A nanobody against an AlkB-like dioxygenase domain

The target is an alpha-ketoglutarate-dependent dioxygenase AlkB-like domain-containing protein from Protostomia: MCTSHEDAANDLSENMLIFEDFITKQEETALMNEIEPYMRRLRYEHDHWDDAIHGYRETERRNWNEENSKVLKRVQDVAFPPPTAKLAYVHILDLQKTGYIKPHIDAVRFCGNTIAGLSLLSSSVMRLVHDKQKDKYADFLLKRRSLYIMRDKARYDYTHEVLDEDNSKFKGEIVPRERRISVILRNEPDPEREEDFKS

The starting binder is a 119-residue nanobody: QVQLQESGGGLVQAGGSLRLSCAASGTPSSVYIMGWYRQAPGKQREWVAGILNSGLTQYADFVKGRFTISRDNAKNTVFLQMNSLKPEDTAVYYCNRASIIGEKGPGPWGKGTQVTVSS

Computed backbone of the complex, before any changes:
Amino acid sequence: MCTSHEDAANDLSENMLIFEDFITKQEETALMNEIEPYMRRLRYEHDHWDDAIHGYRETERRNWNEENSKVLKRVQDVAFPPPTAKLAYVHILDLQKTGYIKPHIDAVRFCGNTIAGLSLLSSSVMRLVHDKQKDKYADFLLKRRSLYIMRDKARYDYTHEVLDEDNSKFKGEIVPRERRISVILRNEPDPEREEDFKS
Amino acid sequence: QVQLQESGGGLVQAGGSLRLSCAASGTPSSVYIMGWYRQAPGKQREWVAGILNSGLTQYADFVKGRFTISRDNAKNTVFLQMNSLKPEDTAVYYCNRASIIGEKGPGPWGKGTQVTVSS
Repeated sequence: MCTSHEDAANDLSENMLIFEDFITKQEETALMNEIEPYMRRLRYEHDHWDDAIHGYRETERRNWNEENSKVLKRVQDVAFPPPTAKLAYVHILDLQKTGYIKPHIDAVRFCGNTIAGLSLLSSSVMRLVHDKQKDKYADFLLKRRSLYIMRDKARYDYTHEVLDEDNSKFKGEIVPRERRISVILRNEPDPEREEDFKS
Repeated sequence: QVQLQESGGGLVQAGGSLRLSCAASGTPSSVYIMGWYRQAPGKQREWVAGILNSGLTQYADFVKGRFTISRDNAKNTVFLQMNSLKPEDTAVYYCNRASIIGEKGPGPWGKGTQVTVSS
């Protein structure tokens, strides 16, 4: 974590967790073998209808082979301890070399307090910026084969983005952008955030 | 590019039912939230119900138990079954989509479909 502000470090140190080498090279290959035939048939989109994502393609998947189900269960066990209700679909986002994700907060009506993502194929830099205090931010290096877990304050109070080629740096070092696959798991929405359901 | 067309509105007596349809054309492969919204004269547009591609549904409190959102993926159509209608449900109803990635509201609004509930 590389932060601009001590208060950002306090907010995020327990709410944005990075597990390097969470999957092996063999496990990455197995996931890609199941993902790629389906993903390869999709065209890359260059403009999202809400302008949030550029140079991407995406799909959802519920059913996985036995080997990959074991990998995803490891993610679920770390990210969504009981009694957390997980969403059944896994979101797969393919971001091309020139692709990027603009600052956003995932939809609160349909996603709970925890977002977990596996990074496949390449490393990237994720920037979290406090939604109301724009000088509070932190950068995270999402290394290839790492797992991130974004919870609570990090999930709700900070926008997150994936930096584009021109801005992809971590602690002063360039992090080259290449094709990146995110395997994203989410839990069910929190009914106690009813205020967000009204808008 | 997804294009949405609302239909199924009309005039109905209180206690009656209507079924709204939202036909979508365009790309099928995303984690989209399809939603119904409504706007009564002189009021702000408000969210009514939504459905994720997975089938997960959510409802505003004022319609819970009376309205049911569903989808037919083969026809790219989302439905809103409205039962036990009240005069307060009178509004223009719109469908729109949102993204699970981002909290940006829905895109451009269509003409919608008028629902009028007489007492």

Numbering runs sequentially along each chain, not by an antibody scheme. The target site combines an acidic loop around Trp49, a strand carrying Glu58 and Glu60, and a stretch from His104 to Phe110. At the start, the binder's CDR1 meets the strand, CDR2 gathers around Phe110, and CDR3 lies between Trp49 and the target's Ala107. All structures and binding outcomes here are computed, and none has been measured.

The first mutant combines Ser29 to Ala, Ile51 to Leu, Leu56 to Glu and Ser99 to Arg, and the prediction places it far below the parent. In the parent, Leu56 packs against the target's Phe110 and Ser99 against its Trp49, while the other two hardly reach the target. Putting charges against those rings may be costly, but the mutant has no reliable pose and no single mutation can be blamed.

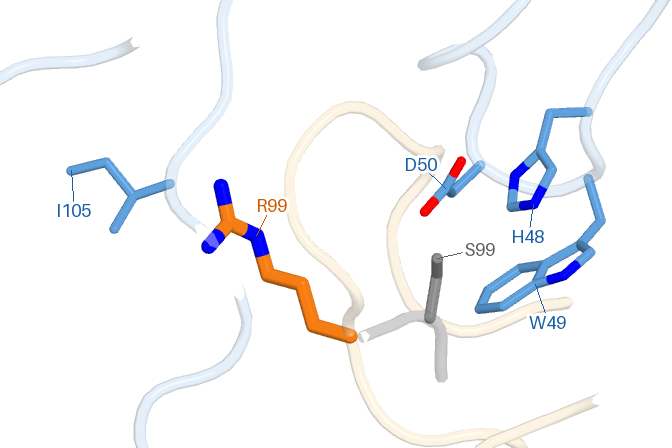
Ser99 to Arg, laid onto the parent's pose near the target's Trp49 and Asp50, with the old side chain gray, the new one orange and target residues blue. The close-ups each come from a single predicted structure, whose polar contacts are dashed; a bond that most other predictions lack is treated as absent in the text.

Applied alone to the parent, Ser29 to Phe is predicted to strongly disfavor binding. This CDR1 serine only grazes the target's Leu42 and Glu58, yet with the ring the model finds no dependable pose. Such slight contacts do not explain so large a loss.

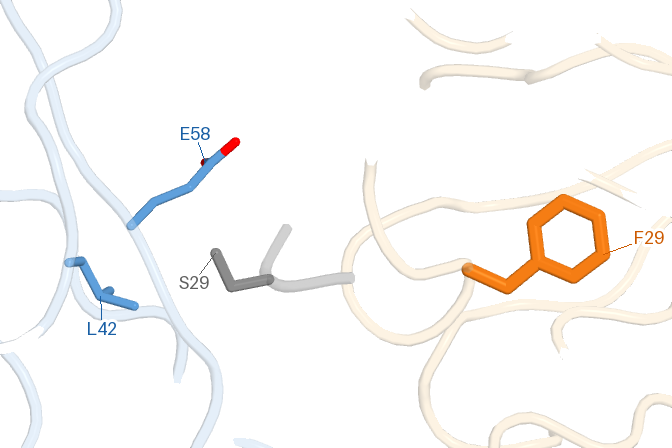
Ser29 to Phe, laid onto the parent's pose beside the target's Leu42 and Glu58.

With Ser54 to Val, Ile101 to Leu, Lys104 to Gly and Gly107 to Pro, the predicted grip is no tighter or looser than before. The pose shifts, and Val54 keeps the serine's contact with the target's Tyr89 while adding packing and a backbone hydrogen bond to Glu60. Leu101 still lies against the target's Ile53 and His104 but gives up His91, and positions 104 and 107 remain peripheral. Gains and losses may cancel, and the parent stays.

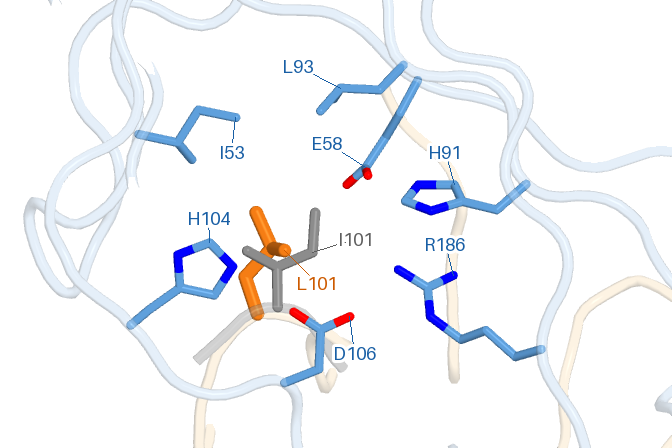
Ile101 to Leu among the target's Ile53, His91 and His104.

With Arg97 to Thr, modelled engagement likely remains steady. The arginine, at the base of CDR3, rests against the target's Trp49, whereas the shorter threonine makes no lasting contact. The binder's Asn53 meanwhile gains a hydrogen bond to Glu60. Arg97 seems dispensable, but the mutation is not kept.

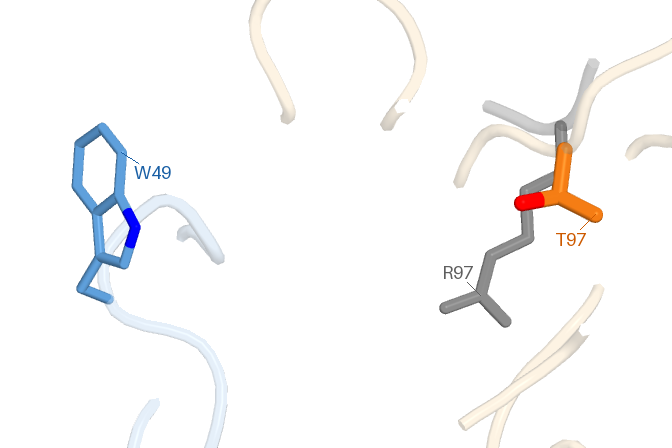
Arg97 to Thr beside the target's Trp49.

For Ile100 to Thr, the computed verdict is severely detrimental. In CDR3, Ile100 packs against the target's Arg186 and makes a backbone-to-backbone hydrogen bond with Ala107, but the mutant cannot be placed with confidence. Threonine could make the same backbone bond, so the isoleucine's larger nonpolar surface is probably what is missed.

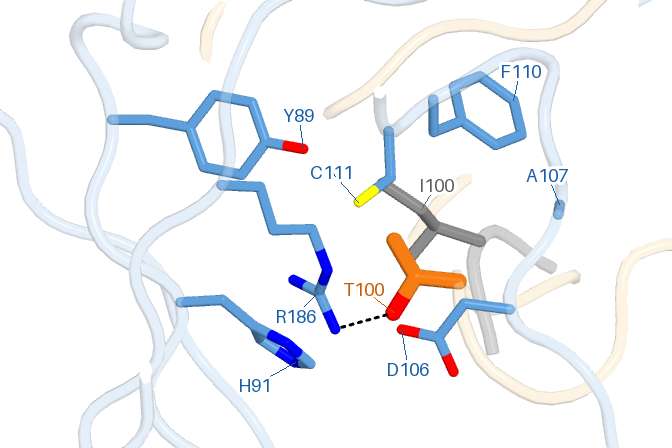
Ile100 to Thr near the target's Ala107, Phe110 and Arg186.

If Ile101 is changed to Arg, the binder is expected to bind far better. The isoleucine offers only packing, against the target's Ile53, His91 and His104. Arginine keeps Ile53 and His104, adds Ala52, and forms salt bridges with Asp50 and Glu58. Its long stem and charged tip seem well matched to a nonpolar patch flanked by acids. As the pose shifts, the binder's Ile100 leaves Arg186, while Ser29 packs against the target's Glu45 and hydrogen-bonds to the backbones of Arg43 and Glu58. This mutant becomes the parent.

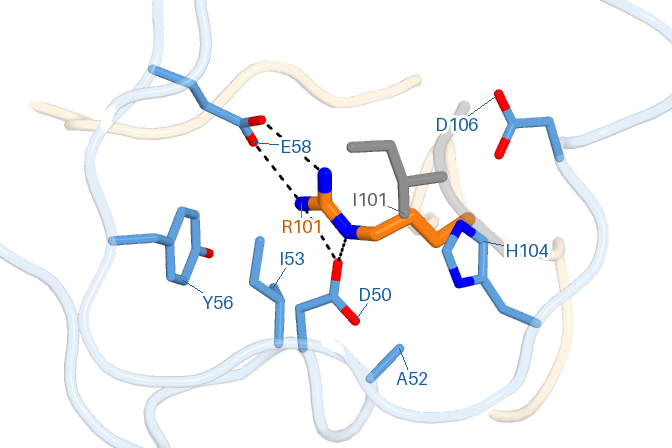
Ile101 to Arg among the target's Asp50, Ile53, Glu58 and His104.

On this background, Ser29 to Phe is predicted to fall far below the parent. All the serine's new contacts disappear, and the ring finds no stable partner. The pose moves, and the neighboring Ser30 loses its hydrogen bonds to the target's Trp49 and Tyr56, suggesting a wider disturbance of CDR1.

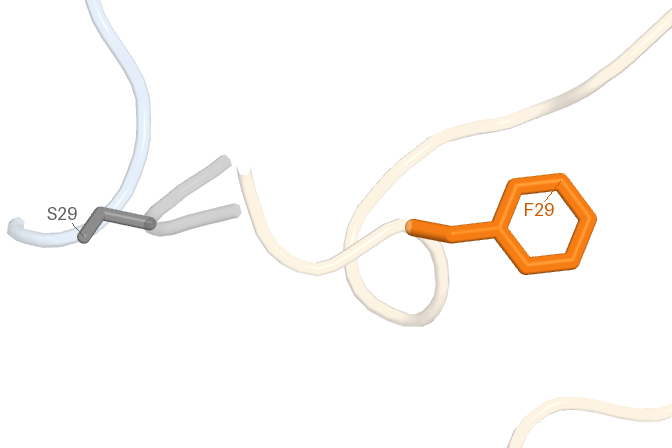
Ser29 to Phe, with the old binder laid onto the new pose and no target residue close enough to draw.

Together, Val31 to Ala, Ile33 to Tyr, Ile100 to Glu and Glu103 to Ile heavily disfavor binding in the model. Ala31 keeps only the target's Thr59, where valine also engages Glu58 and Glu60, and Tyr33 simply inherits the contact with Phe110. Glu100 retains the backbone bond and forms a salt bridge with Arg186, but sits close to the like-charged Asp106. Ile103 loses the glutamate's salt bridge to Arg109. Any of these losses or the repulsion could contribute.

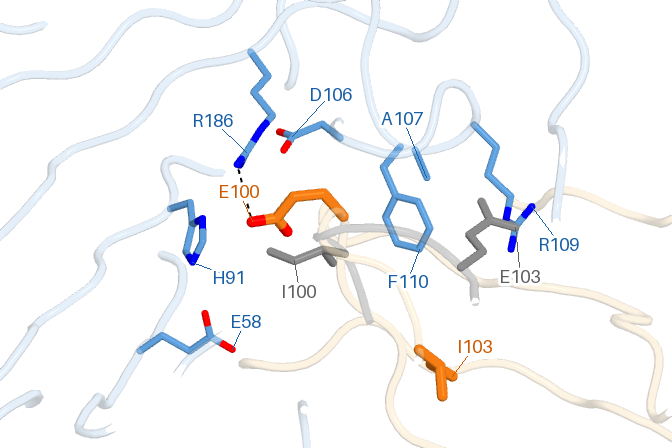
Ile100 to Glu and Glu103 to Ile, with the target's Asp106, Arg109 and Arg186.

With Ser29 to Tyr, the predicted grip is much looser than before. Like phenylalanine, tyrosine holds none of the serine's contacts, and the adjacent Ser30 again lets go of Trp49 and Tyr56. In the shifted pose, salt bridges from the binder's Arg97 to Glu45 and Lys104 to Asp51 do not compensate. Adding a hydroxyl does not appear to make a ring acceptable here.

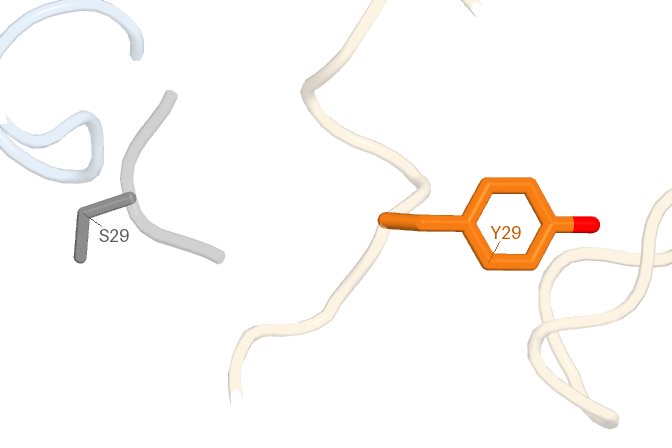
Ser29 to Tyr, with the old binder laid onto the new pose and no target residue within drawing range.

With Asn53 to Ser in CDR2, predicted engagement likely holds steady. The serine hydrogen-bonds to the target's Glu60, which the asparagine only brushes, but the binder's Ser30 loses its bonds to Trp49 and Tyr56. It looks like an even trade, and the parent is unchanged.

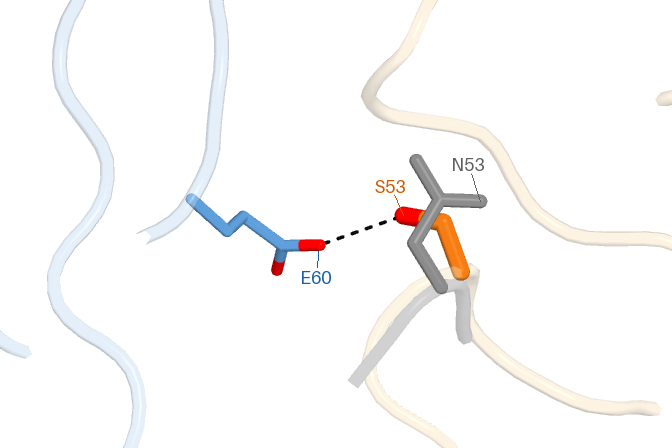
Asn53 to Ser beside the target's Glu60.

For Arg101 to Tyr, the computed verdict is strongly detrimental. Tyrosine still packs against the target's Ile53 and His104 and hydrogen-bonds to Glu58, but the salt bridges to Asp50 and Glu58 are gone and the pose shifts. Taken with isoleucine and leucine, this suggests that packing alone cannot match a positive charge here.

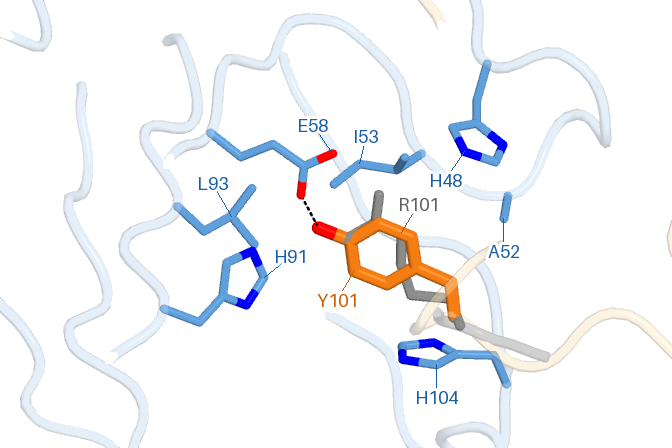
Arg101 to Tyr among the target's Ile53, Glu58 and His104.

If Leu52 to Ala, Asn53 to Ser, Ala98 to Ser and Gly102 to Arg are made together, the binder is expected to bind better. Its Ala52 still touches Phe110, Ser53 bonds to Glu60, and position 98 remains at the fringe of Trp49. Arg102 trades the glycine's backbone bond with Ile105 for a salt bridge to Asp51 and packing against the target's Ala52. The pose shifts, settling the binder's Ile100 against Asp106, Phe110 and Arg186, while Ser29 loses its earlier bonds. Another cation on the acidic loop is a plausible cause of the gain, though it is not isolated. All four mutations carry forward into the new parent.

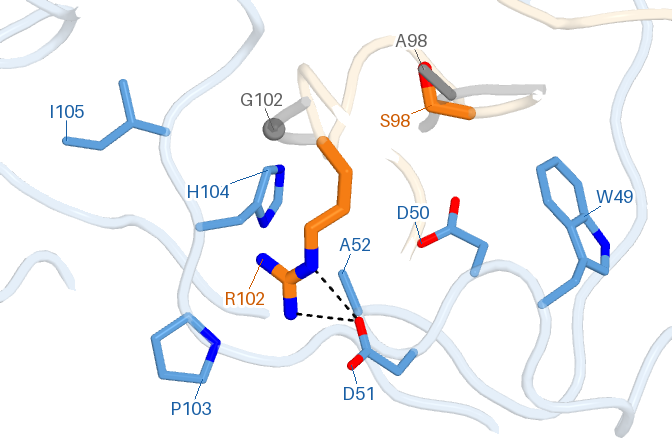
Gly102 to Arg and Ala98 to Ser, with the target's Trp49, Asp51 and Ala52.

The prediction for Ser30 to Thr places it level with the parent. In this pose the serine only skims the target's Thr59 and Glu60, and threonine does much the same while also brushing Glu58. The extra methyl apparently matters little and is not kept.

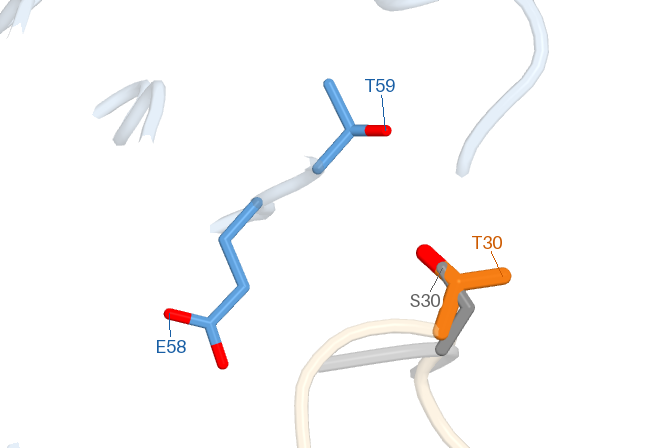
Ser30 to Thr beside the target's Glu58 and Thr59.

Applied to the parent, Pro28 to Val, Ala52 to Phe, Arg102 to Asn and Glu103 to Ile are predicted to sharply disfavor binding. Val28 loses the proline's packing against the target's Glu45 and Trp49, and the neutral replacements at 102 and 103 give up the salt bridges to Asp51 and Arg109. Phe52 still touches Phe110, but the pose moves and the binder's Leu56 comes off that ring and Pro189. The losses are too spread out to assign to one mutation.

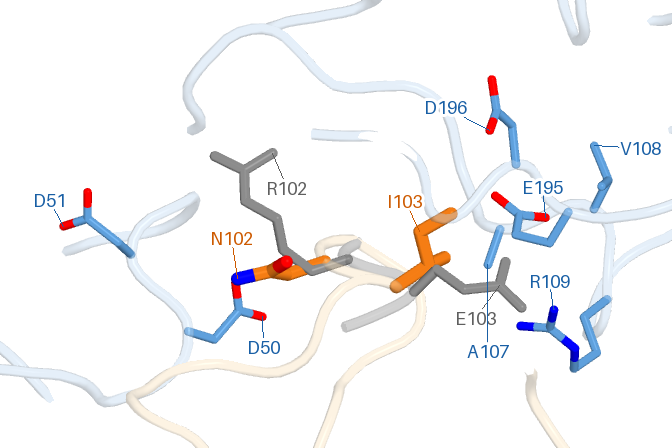
Glu103 to Ile and Arg102 to Asn, with the target's Asp51 and Arg109.

With Ser29 to Phe on the current parent, the modelled grip is looser than before. The serine now just grazes the target's Trp49 and Glu58, the ring makes no persistent contact, and the binder's Ser54 loses its backbone bond to Glu60. Since phenylalanine hurts whether or not the serine is bonded to the target, its bulk may be unsettling the loop or its approach.

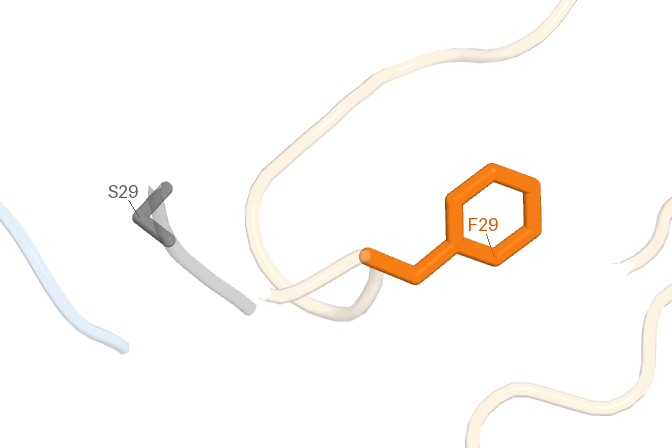
Ser29 to Phe, with the old binder laid onto the new pose and no target residue near enough to show.

The best design carries Leu52 to Ala, Asn53 to Ser, Ala98 to Ser, Ile101 to Arg and Gly102 to Arg. Its interface is confidently modelled, and it is predicted to bind far better than the start.

Its sequence is: QVQLQESGGGLVQAGGSLRLSCAASGTPSSVYIMGWYRQAPGKQREWVAGIASSGLTQYADFVKGRFTISRDNAKNTVFLQMNSLKPEDTAVYYCNRSSIRREKGPGPWGKGTQVTVSS

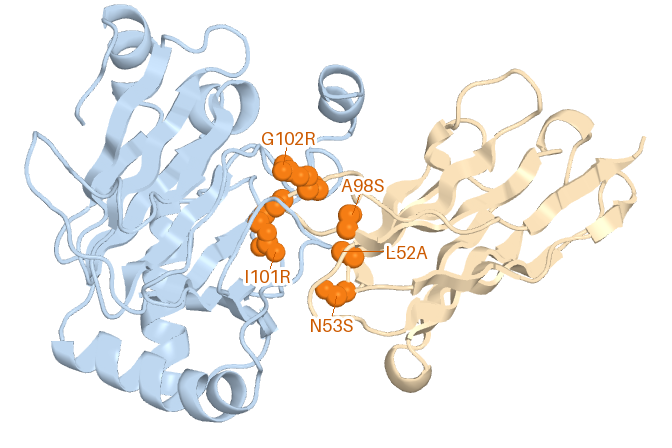
The final complex, with the target pale blue, the binder pale orange and side chains that differ from the start as orange spheres.

The predictions favor a CDR3 that answers the target's charges while keeping a nonpolar anchor. The clearest preferences are Arg101, reaching the target's Asp50 and Glu58, and Ile100, packed against Asp106, Phe110 and Arg186 with its backbone bonded to Ala107. Arg102 against Asp51 and Glu103 against Arg109 fit the same pattern, though neither is tested alone. Around them, the favored design keeps nonpolar Ile33, Ala52 and Leu56 on the target's Phe110, Pro28 on Trp49, Val31 along the strand and a small polar Ser53 at Glu60. Threonine is tolerated at binder positions 30 and 97. The predictions argue against an aromatic ring at 29, a smaller polar residue at 100 and losing the positive charge at 101.